User: The target is an AMP-binding enzyme C-terminal domain-containing protein from Lactiplantibacillus garii.

Target sequence: MSAYVIERELLRHPHIQEAAAVGLKDHRLGEIIGAFIVATPGNTGLTLTMIKNFLAARGVAKKFWPEKIKIVAQLPRTSSGKVKKHQLVLAAQTDSPIISHDHAGHDSGWGVTMEA

Starting minibinder: SPEEEEEEEEEEDEEELRYLRDLIEIYMEKLRAYRRAGMRSEFARESYAFTLVRYRQLMRRYRRVRRRLRARRAQ

The two are predicted to dock like this:
């Protein structure tokens, strides 16, 4: 699966400034897609349900859909602008037990906001 | 084999260029949309500035990959 398909589609969302998709281990499904999203200011209430509805409306095949999203302040990048995806996978695997209040609008599957 | 490896690298560069073109077009549309909306709030101005930084980074990356692909084809 190419992560760029879902990243490109997510970026078409008017409230998404950046998106990085990674494969994550899942005890039920083996490997799932997790998406780290930088939202536009004032729009951090994006939820997984909202993202899935957007992808459905665009006709994106379900195999590209993320099973988890995380709204983050920024993505870790090299000086050339490439996202350091290994850091995202590591952060997801060491996920903090602190749950943000994204349940009201952030149906994310994680509880930790990535620090900038 | 070296020949298979070179073919794979060239194909990867071509795929990356197509991906980067798509992203650049999306970011250009975002920049145009911000301009049309007038950027009246601090949030809108911050969004525009951020998007412009990302656009410039994508352009630099695109040029770098294009140079690499051009160098492979010259070999």
């Amino acid at each position: 699966m190419s992560a760029y398909v879902i990243e490109r589609e997510l970026l078409r969302h008017p409230h998404i400034q950046e998106a990085a998709a990674v494969g994550l281990k899942d005890h039920r499904l083996g490997e799932i897609i997790g998406a780290f999203i930088v939202a536009t200011p004032g729009n951090t209430g994006l939820t997984l349900t909202m993202i899935k509805n957007f992808l459905a409306a665009r006709g994106v095949a379900k195999k590209f859909w993320p099973e988890k999203i995380k709204i983050v302040a920024q993505l870790p990048r090299t000086s050339s602008g490439k996202v350091k995806k290994h850091q995202l996978v590591l952060a997801a695997q060491t996920d903090s037990p602190i749950i943000s209040h994204d349940h009201a609008g952030h149906d994310s599957g994680w509880g930790v906001t990535m620090e900038a | 084999s070296p020949e298979e490896e070179e073919e794979e690298e060239e194909e990867e560069d071509e795929e990356e260029l197509r991906y980067l073109r798509d992203l650049i077009e999306i970011y250009m549309e975002k920049l145009r949309a911000y301009r049309r909306a007038g950027m009246r709030s601090e949030f809108a101005r911050e969004s525009y500035a951020f998007t412009l930084v990302r656009y410039r980074q994508l352009m630099r990356r695109y040029r770098r990959v294009r140079r690499r692909l051009r160098a492979r084809r010259a070999q």

Expert: All structures and binding outcomes here are computed predictions, not assay measurements.

User: The first trial is Y34W, in the binder's first helix, where Tyr34 only grazes the target's Thr40. What happens?

Expert: Predicted binding is essentially unchanged, so the starting design remains the baseline. Trp34 also just brushes Thr40, and its larger ring seems to find little extra to rest against.

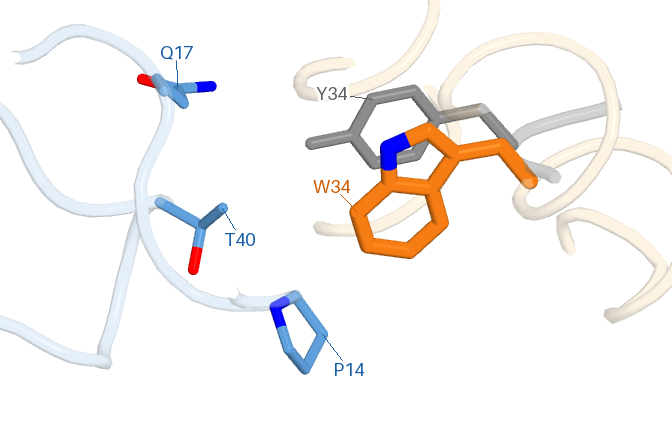
Y34W near target Pro14, Gln17 and Thr40, with the old side chain gray, the new one orange and target residues blue. Here and below, any dashes link polar atoms that lie close in one sampled model; a bond that most other predictions lack is treated as absent in the text.

User: What about Y19P with I26L, both in the first helix? Tyr19 packs against target Tyr4 and hydrogen-bonds to Glu7, while Ile26 lies against target Arg8, Leu11 and Arg12.

Expert: This is a poorer predicted binder. Pro19 still meets Tyr4, adding a backbone hydrogen bond, but loses Glu7, and Leu26 loses Leu11. Either loss could matter, as could proline's tendency to disrupt helices.

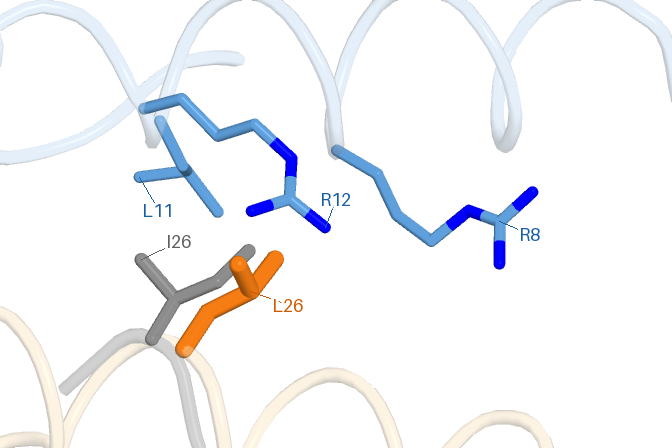
I26L beside target Arg8, Leu11 and Arg12.

User: In the second helix, how do E46D and R54F fare? Glu46 skims target Pro41. Arg54 packs and forms a salt bridge with target Glu18, but also sits near the like-charged Arg77.

Expert: The pair is inferior by the score. Asp46 remains marginal, and Phe54 rests on Gln17 and Glu18 without a salt bridge. A nonpolar ring may suit this polar patch badly, though the shortened residue 46 could contribute.

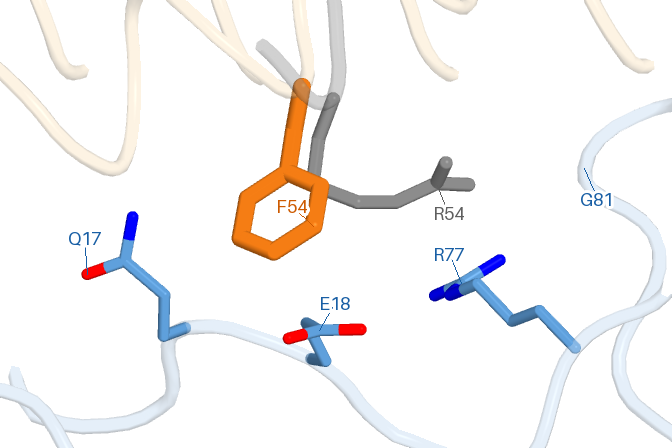
R54F among target Gln17, Glu18, Arg77 and Gly81.

User: And D22H with R54Q? Asp22, in the first helix, packs and pairs its charge with target Arg8, as Arg54 does with Glu18.

Expert: Predicted binding is far weaker, and no reliable pose emerges. Removing a salt bridge from each helix at once may be too much, but their shares cannot be separated.

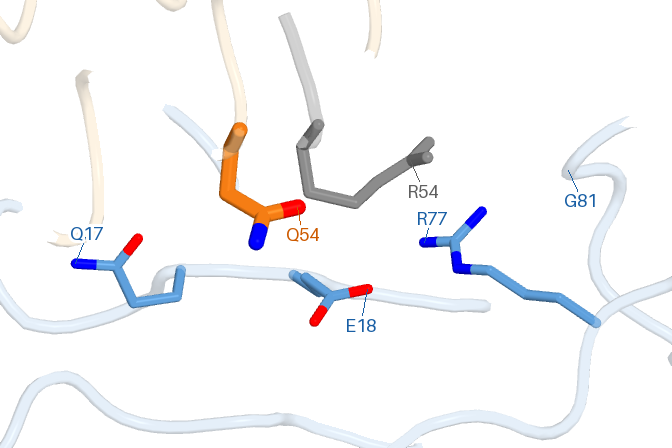
R54Q with target Gln17, Glu18, Arg77 and Gly81.

User: Next come L23Y and S47H, one in each helix. Leu23 lightly touches target Arg8 and Leu11, and Ser47 is similarly loose against Gln17, Thr40 and Pro41.

Expert: The variant is a poorer predicted binder, and its placement on the target is uncertain. Both side chains grow, so crowding is possible, but there are no dependable contacts to show it.

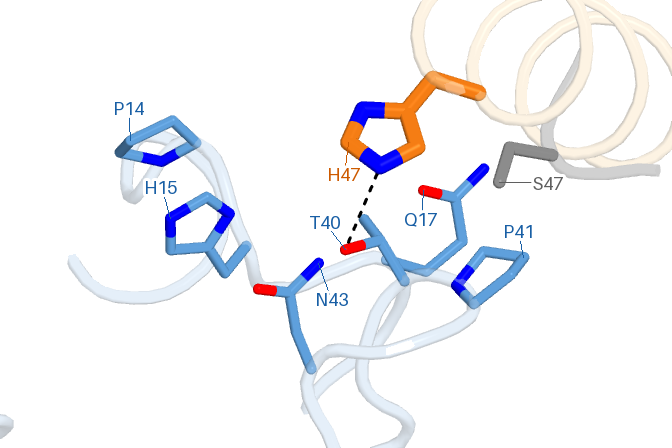
S47H near target Pro14, Gln17, Thr40 and Pro41.

User: Suppose S47Y accompanies R54Q, replacing that loosely touching serine and the arginine paired with target Glu18?

Expert: Predicted binding is weaker. Tyr47 does pack against Gln17, Thr40 and Pro41, and the binder's Arg61 gains contact with target Ser80 and Gly81. Gln54 still touches Glu18, without the salt bridge. The added packing may not repay that loss, or the tyrosine may itself be awkward.

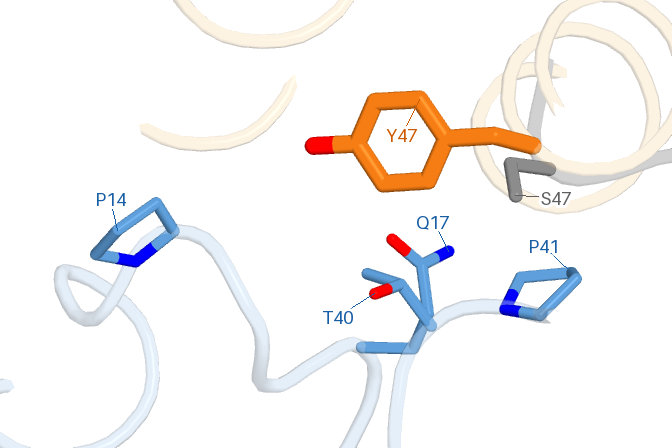
S47Y beside target Pro14, Gln17, Thr40 and Pro41.

User: What does Q57N do alone? Gln57, in the second helix, has no consistent contact with the target.

Expert: It gives a better predicted binder and becomes the baseline. Asn57, one methylene shorter, makes no lasting contact either, so the contacts do not explain the gain.

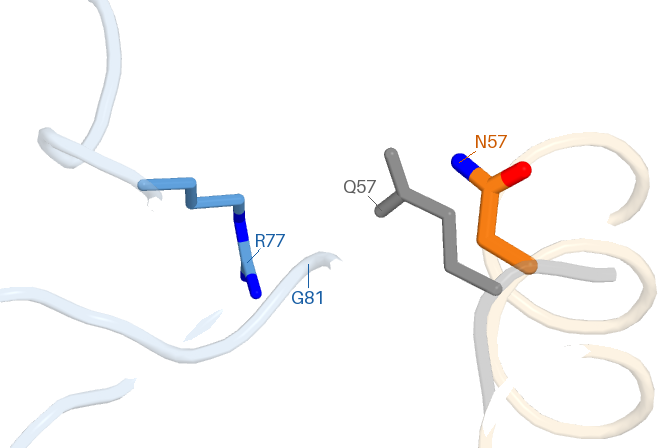
Q57N with target Arg77 and Gly81.

User: With Asn57 in place, how about D22E, lengthening the acid that packs and pairs with target Arg8?

Expert: By the score it is inferior to the baseline. Glu22 keeps both the packing and the salt bridge, so charge alone is not enough. Perhaps the shorter aspartate holds Arg8 with better geometry or less loss of flexibility.

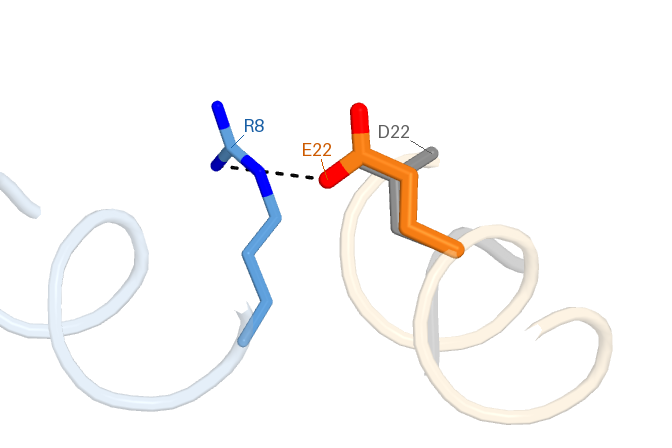
D22E facing target Arg8.

User: Now Y27R with R61L. Tyr27, in the first helix, packs on target Leu11 and hydrogen-bonds to the Gln17 backbone. Arg61, in the second, lies against target Lys82, near the positive Arg77.

Expert: Predicted binding is much weaker. Arg27 reproduces both of the tyrosine's contacts, while Leu61 gives up Lys82 and only brushes Ser80. A flexible, charged chain may be a poor substitute for the ring, or the lost packing at 61 may be responsible.

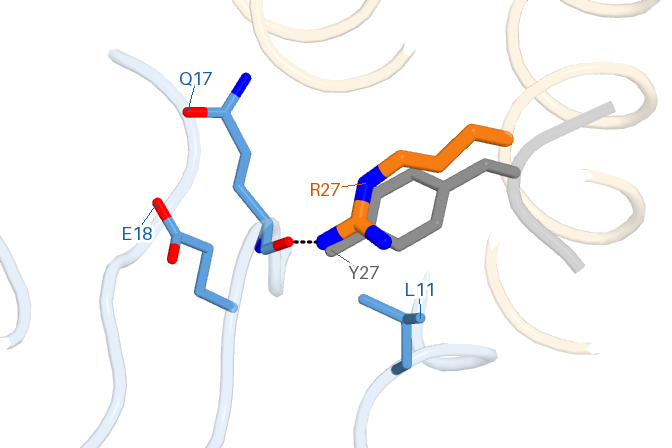
Y27R beside target Leu11, Gln17 and Glu18.

User: What if Y27S alone replaces that tyrosine, with its contacts to target Leu11 and Gln17?

Expert: The result is a poorer predicted binder. Ser27 makes no stable contact, and although the binder's Leu23 now packs on Leu11, its Arg54 loses Glu18 altogether. This suggests that the tyrosine both reaches the target and helps seat the second helix.

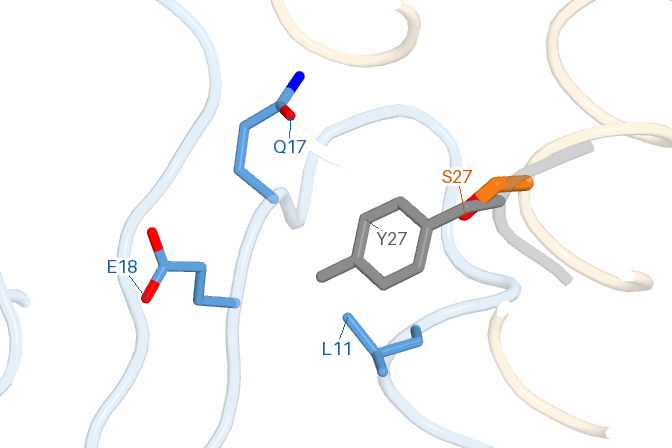
Y27S with target Leu11, Gln17 and Glu18.

User: How do I26M and R54A do together? Ile26 covers target Arg8, Leu11 and Arg12, and Arg54 bridges to Glu18.

Expert: They are far inferior by the score, and the binder cannot be placed with confidence. Methionine is floppier than branched isoleucine, and alanine offers no polar group, so both helices may lose their hold.

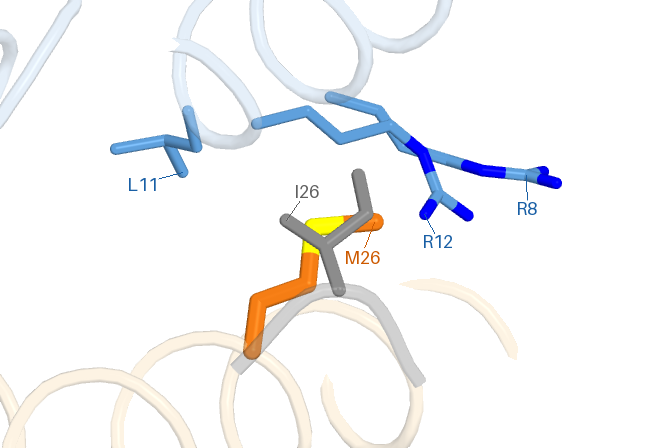
I26M against target Arg8, Leu11 and Arg12.

User: Then E15W with R54N? Glu15, in the first helix, grazes target Met1, and Arg54 has its salt bridge to Glu18, close to Arg77.

Expert: Predicted binding is stronger, and both changes join the baseline. Trp15 packs on Met1 and Tyr4, Asn54 hydrogen-bonds to Gln17 and Glu18, and the binder's Leu23 settles against Leu11. The salt bridge is evidently dispensable here. The short amide may keep polar contact while avoiding repulsion from Arg77, though the gain could equally come from the tryptophan.

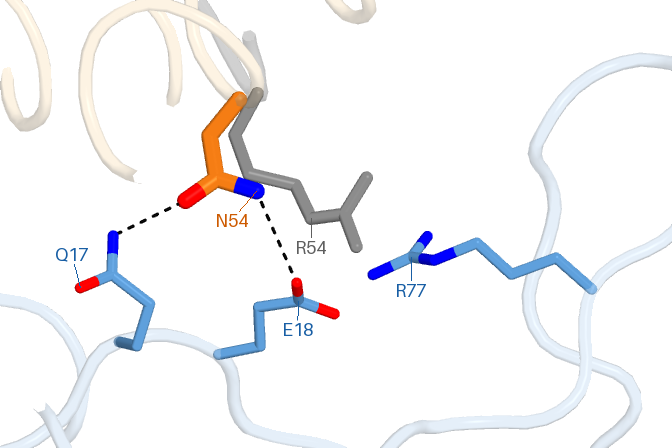
R54N among target Gln17, Glu18 and Arg77.

User: What about Y19R and K30L in the first helix? Tyr19 engages target Tyr4 and Glu7, and Lys30 hydrogen-bonds to the backbone of target Leu11, His13 and Ile16.

Expert: This is a much poorer predicted binder, with no trustworthy pose. Lysine's ammonium group suits the backbone carbonyls exposed where a target helix ends, and leucine cannot bond to them. That is a plausible cause, but losing the ring at 19 may also hurt.

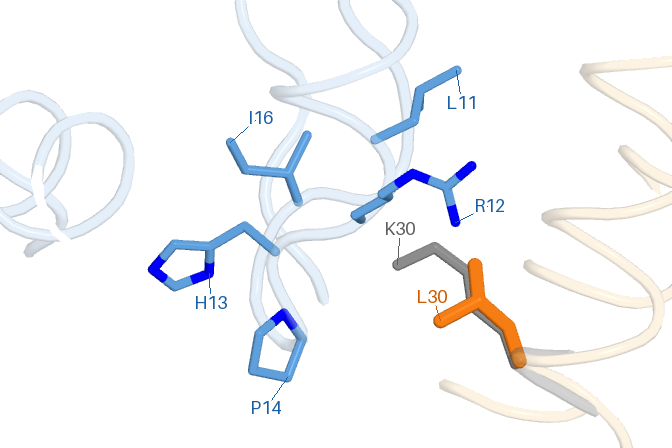
K30L, overlaid on the baseline's pose, with target Leu11, His13, Pro14 and Ile16.

User: And Y19H with R64F? Tyr19 has those contacts with target Tyr4 and Glu7. Arg64, in the second helix, packs on target Ser80 and hydrogen-bonds to its backbone.

Expert: The pair is superior by the score and enters the baseline. His19 preserves both contacts, and Phe64 packs on Ser80, to which the binder's Arg61 now hydrogen-bonds. The binder's Asn54 trades its Glu18 hydrogen bond for packing, and its Trp15 leaves Tyr4. A smaller polar ring at 19 may fit well, or less positive charge near target Lys82 may help; neither change is tested alone.

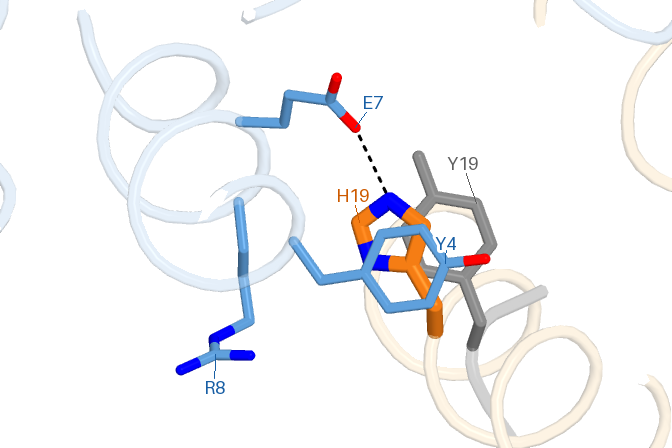
Y19H beside target Tyr4, Glu7 and Arg8.

User: How about E16R with Y27M, both in the first helix? Glu16 skims target Tyr4, while Tyr27 contacts Leu11 and the Gln17 backbone.

Expert: Predicted binding becomes far weaker. Arg16 approaches the like-charged target Lys82, and Met27 keeps Leu11 but loses the hydrogen bond. The binder's Trp15 regains Tyr4 and its Tyr34 bonds to the Pro14 backbone, but His19 loses its bond to Glu7, and Leu23 and Asn54 lose packing. Repulsion and the missing hydroxyl may together shift the binder.

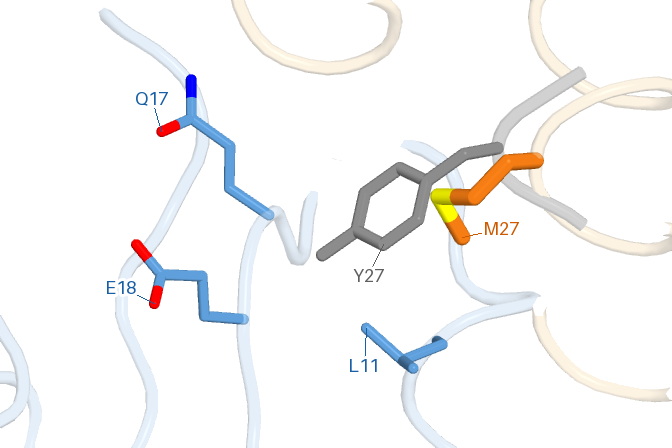
Y27M near target Leu11, Gln17 and Glu18.

User: What happens with H19I and S47Y? His19 packs on target Tyr4 and bonds to Glu7, and Ser47 lightly touches Gln17, Thr40 and Pro41.

Expert: The variant is far inferior by the score, and its binding position is unresolved. Isoleucine cannot hydrogen-bond to Glu7, and bulk at 47 again accompanies a decline, though never as a lone change.

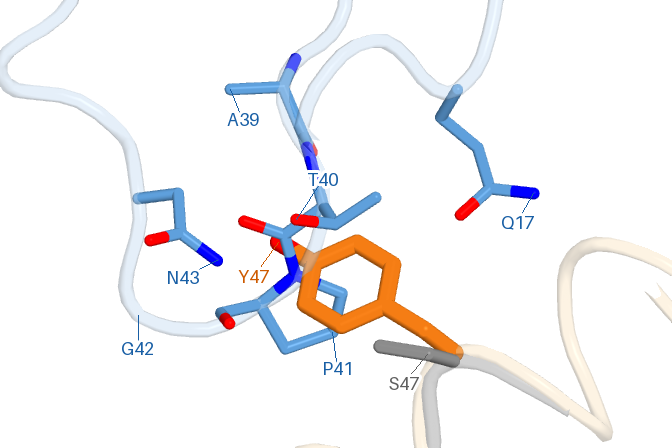
S47Y, overlaid on the baseline's pose, with target Gln17, Thr40, Pro41 and Gly42.

User: Which design is best overall?

Expert: The baseline carrying E15W, Y19H, R54N, Q57N and R64F is a far better predicted binder than the start, with a confidently modelled interface.

Final sequence: SPEEEEEEEEEEDEWELRHLRDLIEIYMEKLRAYRRAGMRSEFARESYAFTLVNYRNLMRRYRFVRRRLRARRAQ

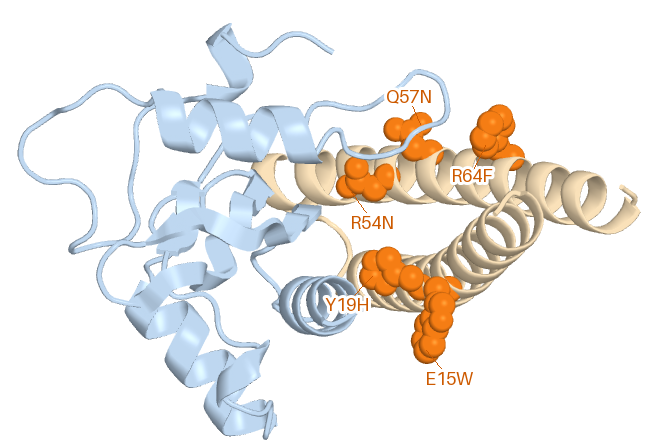
The final complex, with the target pale blue, the binder pale orange and side chains differing from the start as orange spheres.

User: What does this target want from a binder?

Expert: On the binder's first helix, the predictions favor a polar ring at 19 for target Tyr4 and Glu7, aspartate at 22 for Arg8, and hydrophobic Leu23 and Ile26 against Arg8 and Leu11. Tyr27 combines packing on Leu11 with a bond to the Gln17 backbone, Glu29 pairs with Arg12, and Lys30 bonds to the backbone of Leu11, His13 and Ile16.

On the second helix, the favored design sets Phe43, Glu46 and Phe50 against target Pro41, small polar Thr51 and Asn54 against Gln17, and Arg61 and Phe64 against the Ser80 loop. Asn57 helps for reasons unseen, and Trp15 is retained without firm final contacts.

The predictions argue against lengthening Asp22 or shrinking Tyr27. Less certainly, because these changes come in pairs, they disfavor bulk at 23 or 47, positive charge at 16, replacing Ile26, and nonpolar side chains at 19, 30, 54 or 61.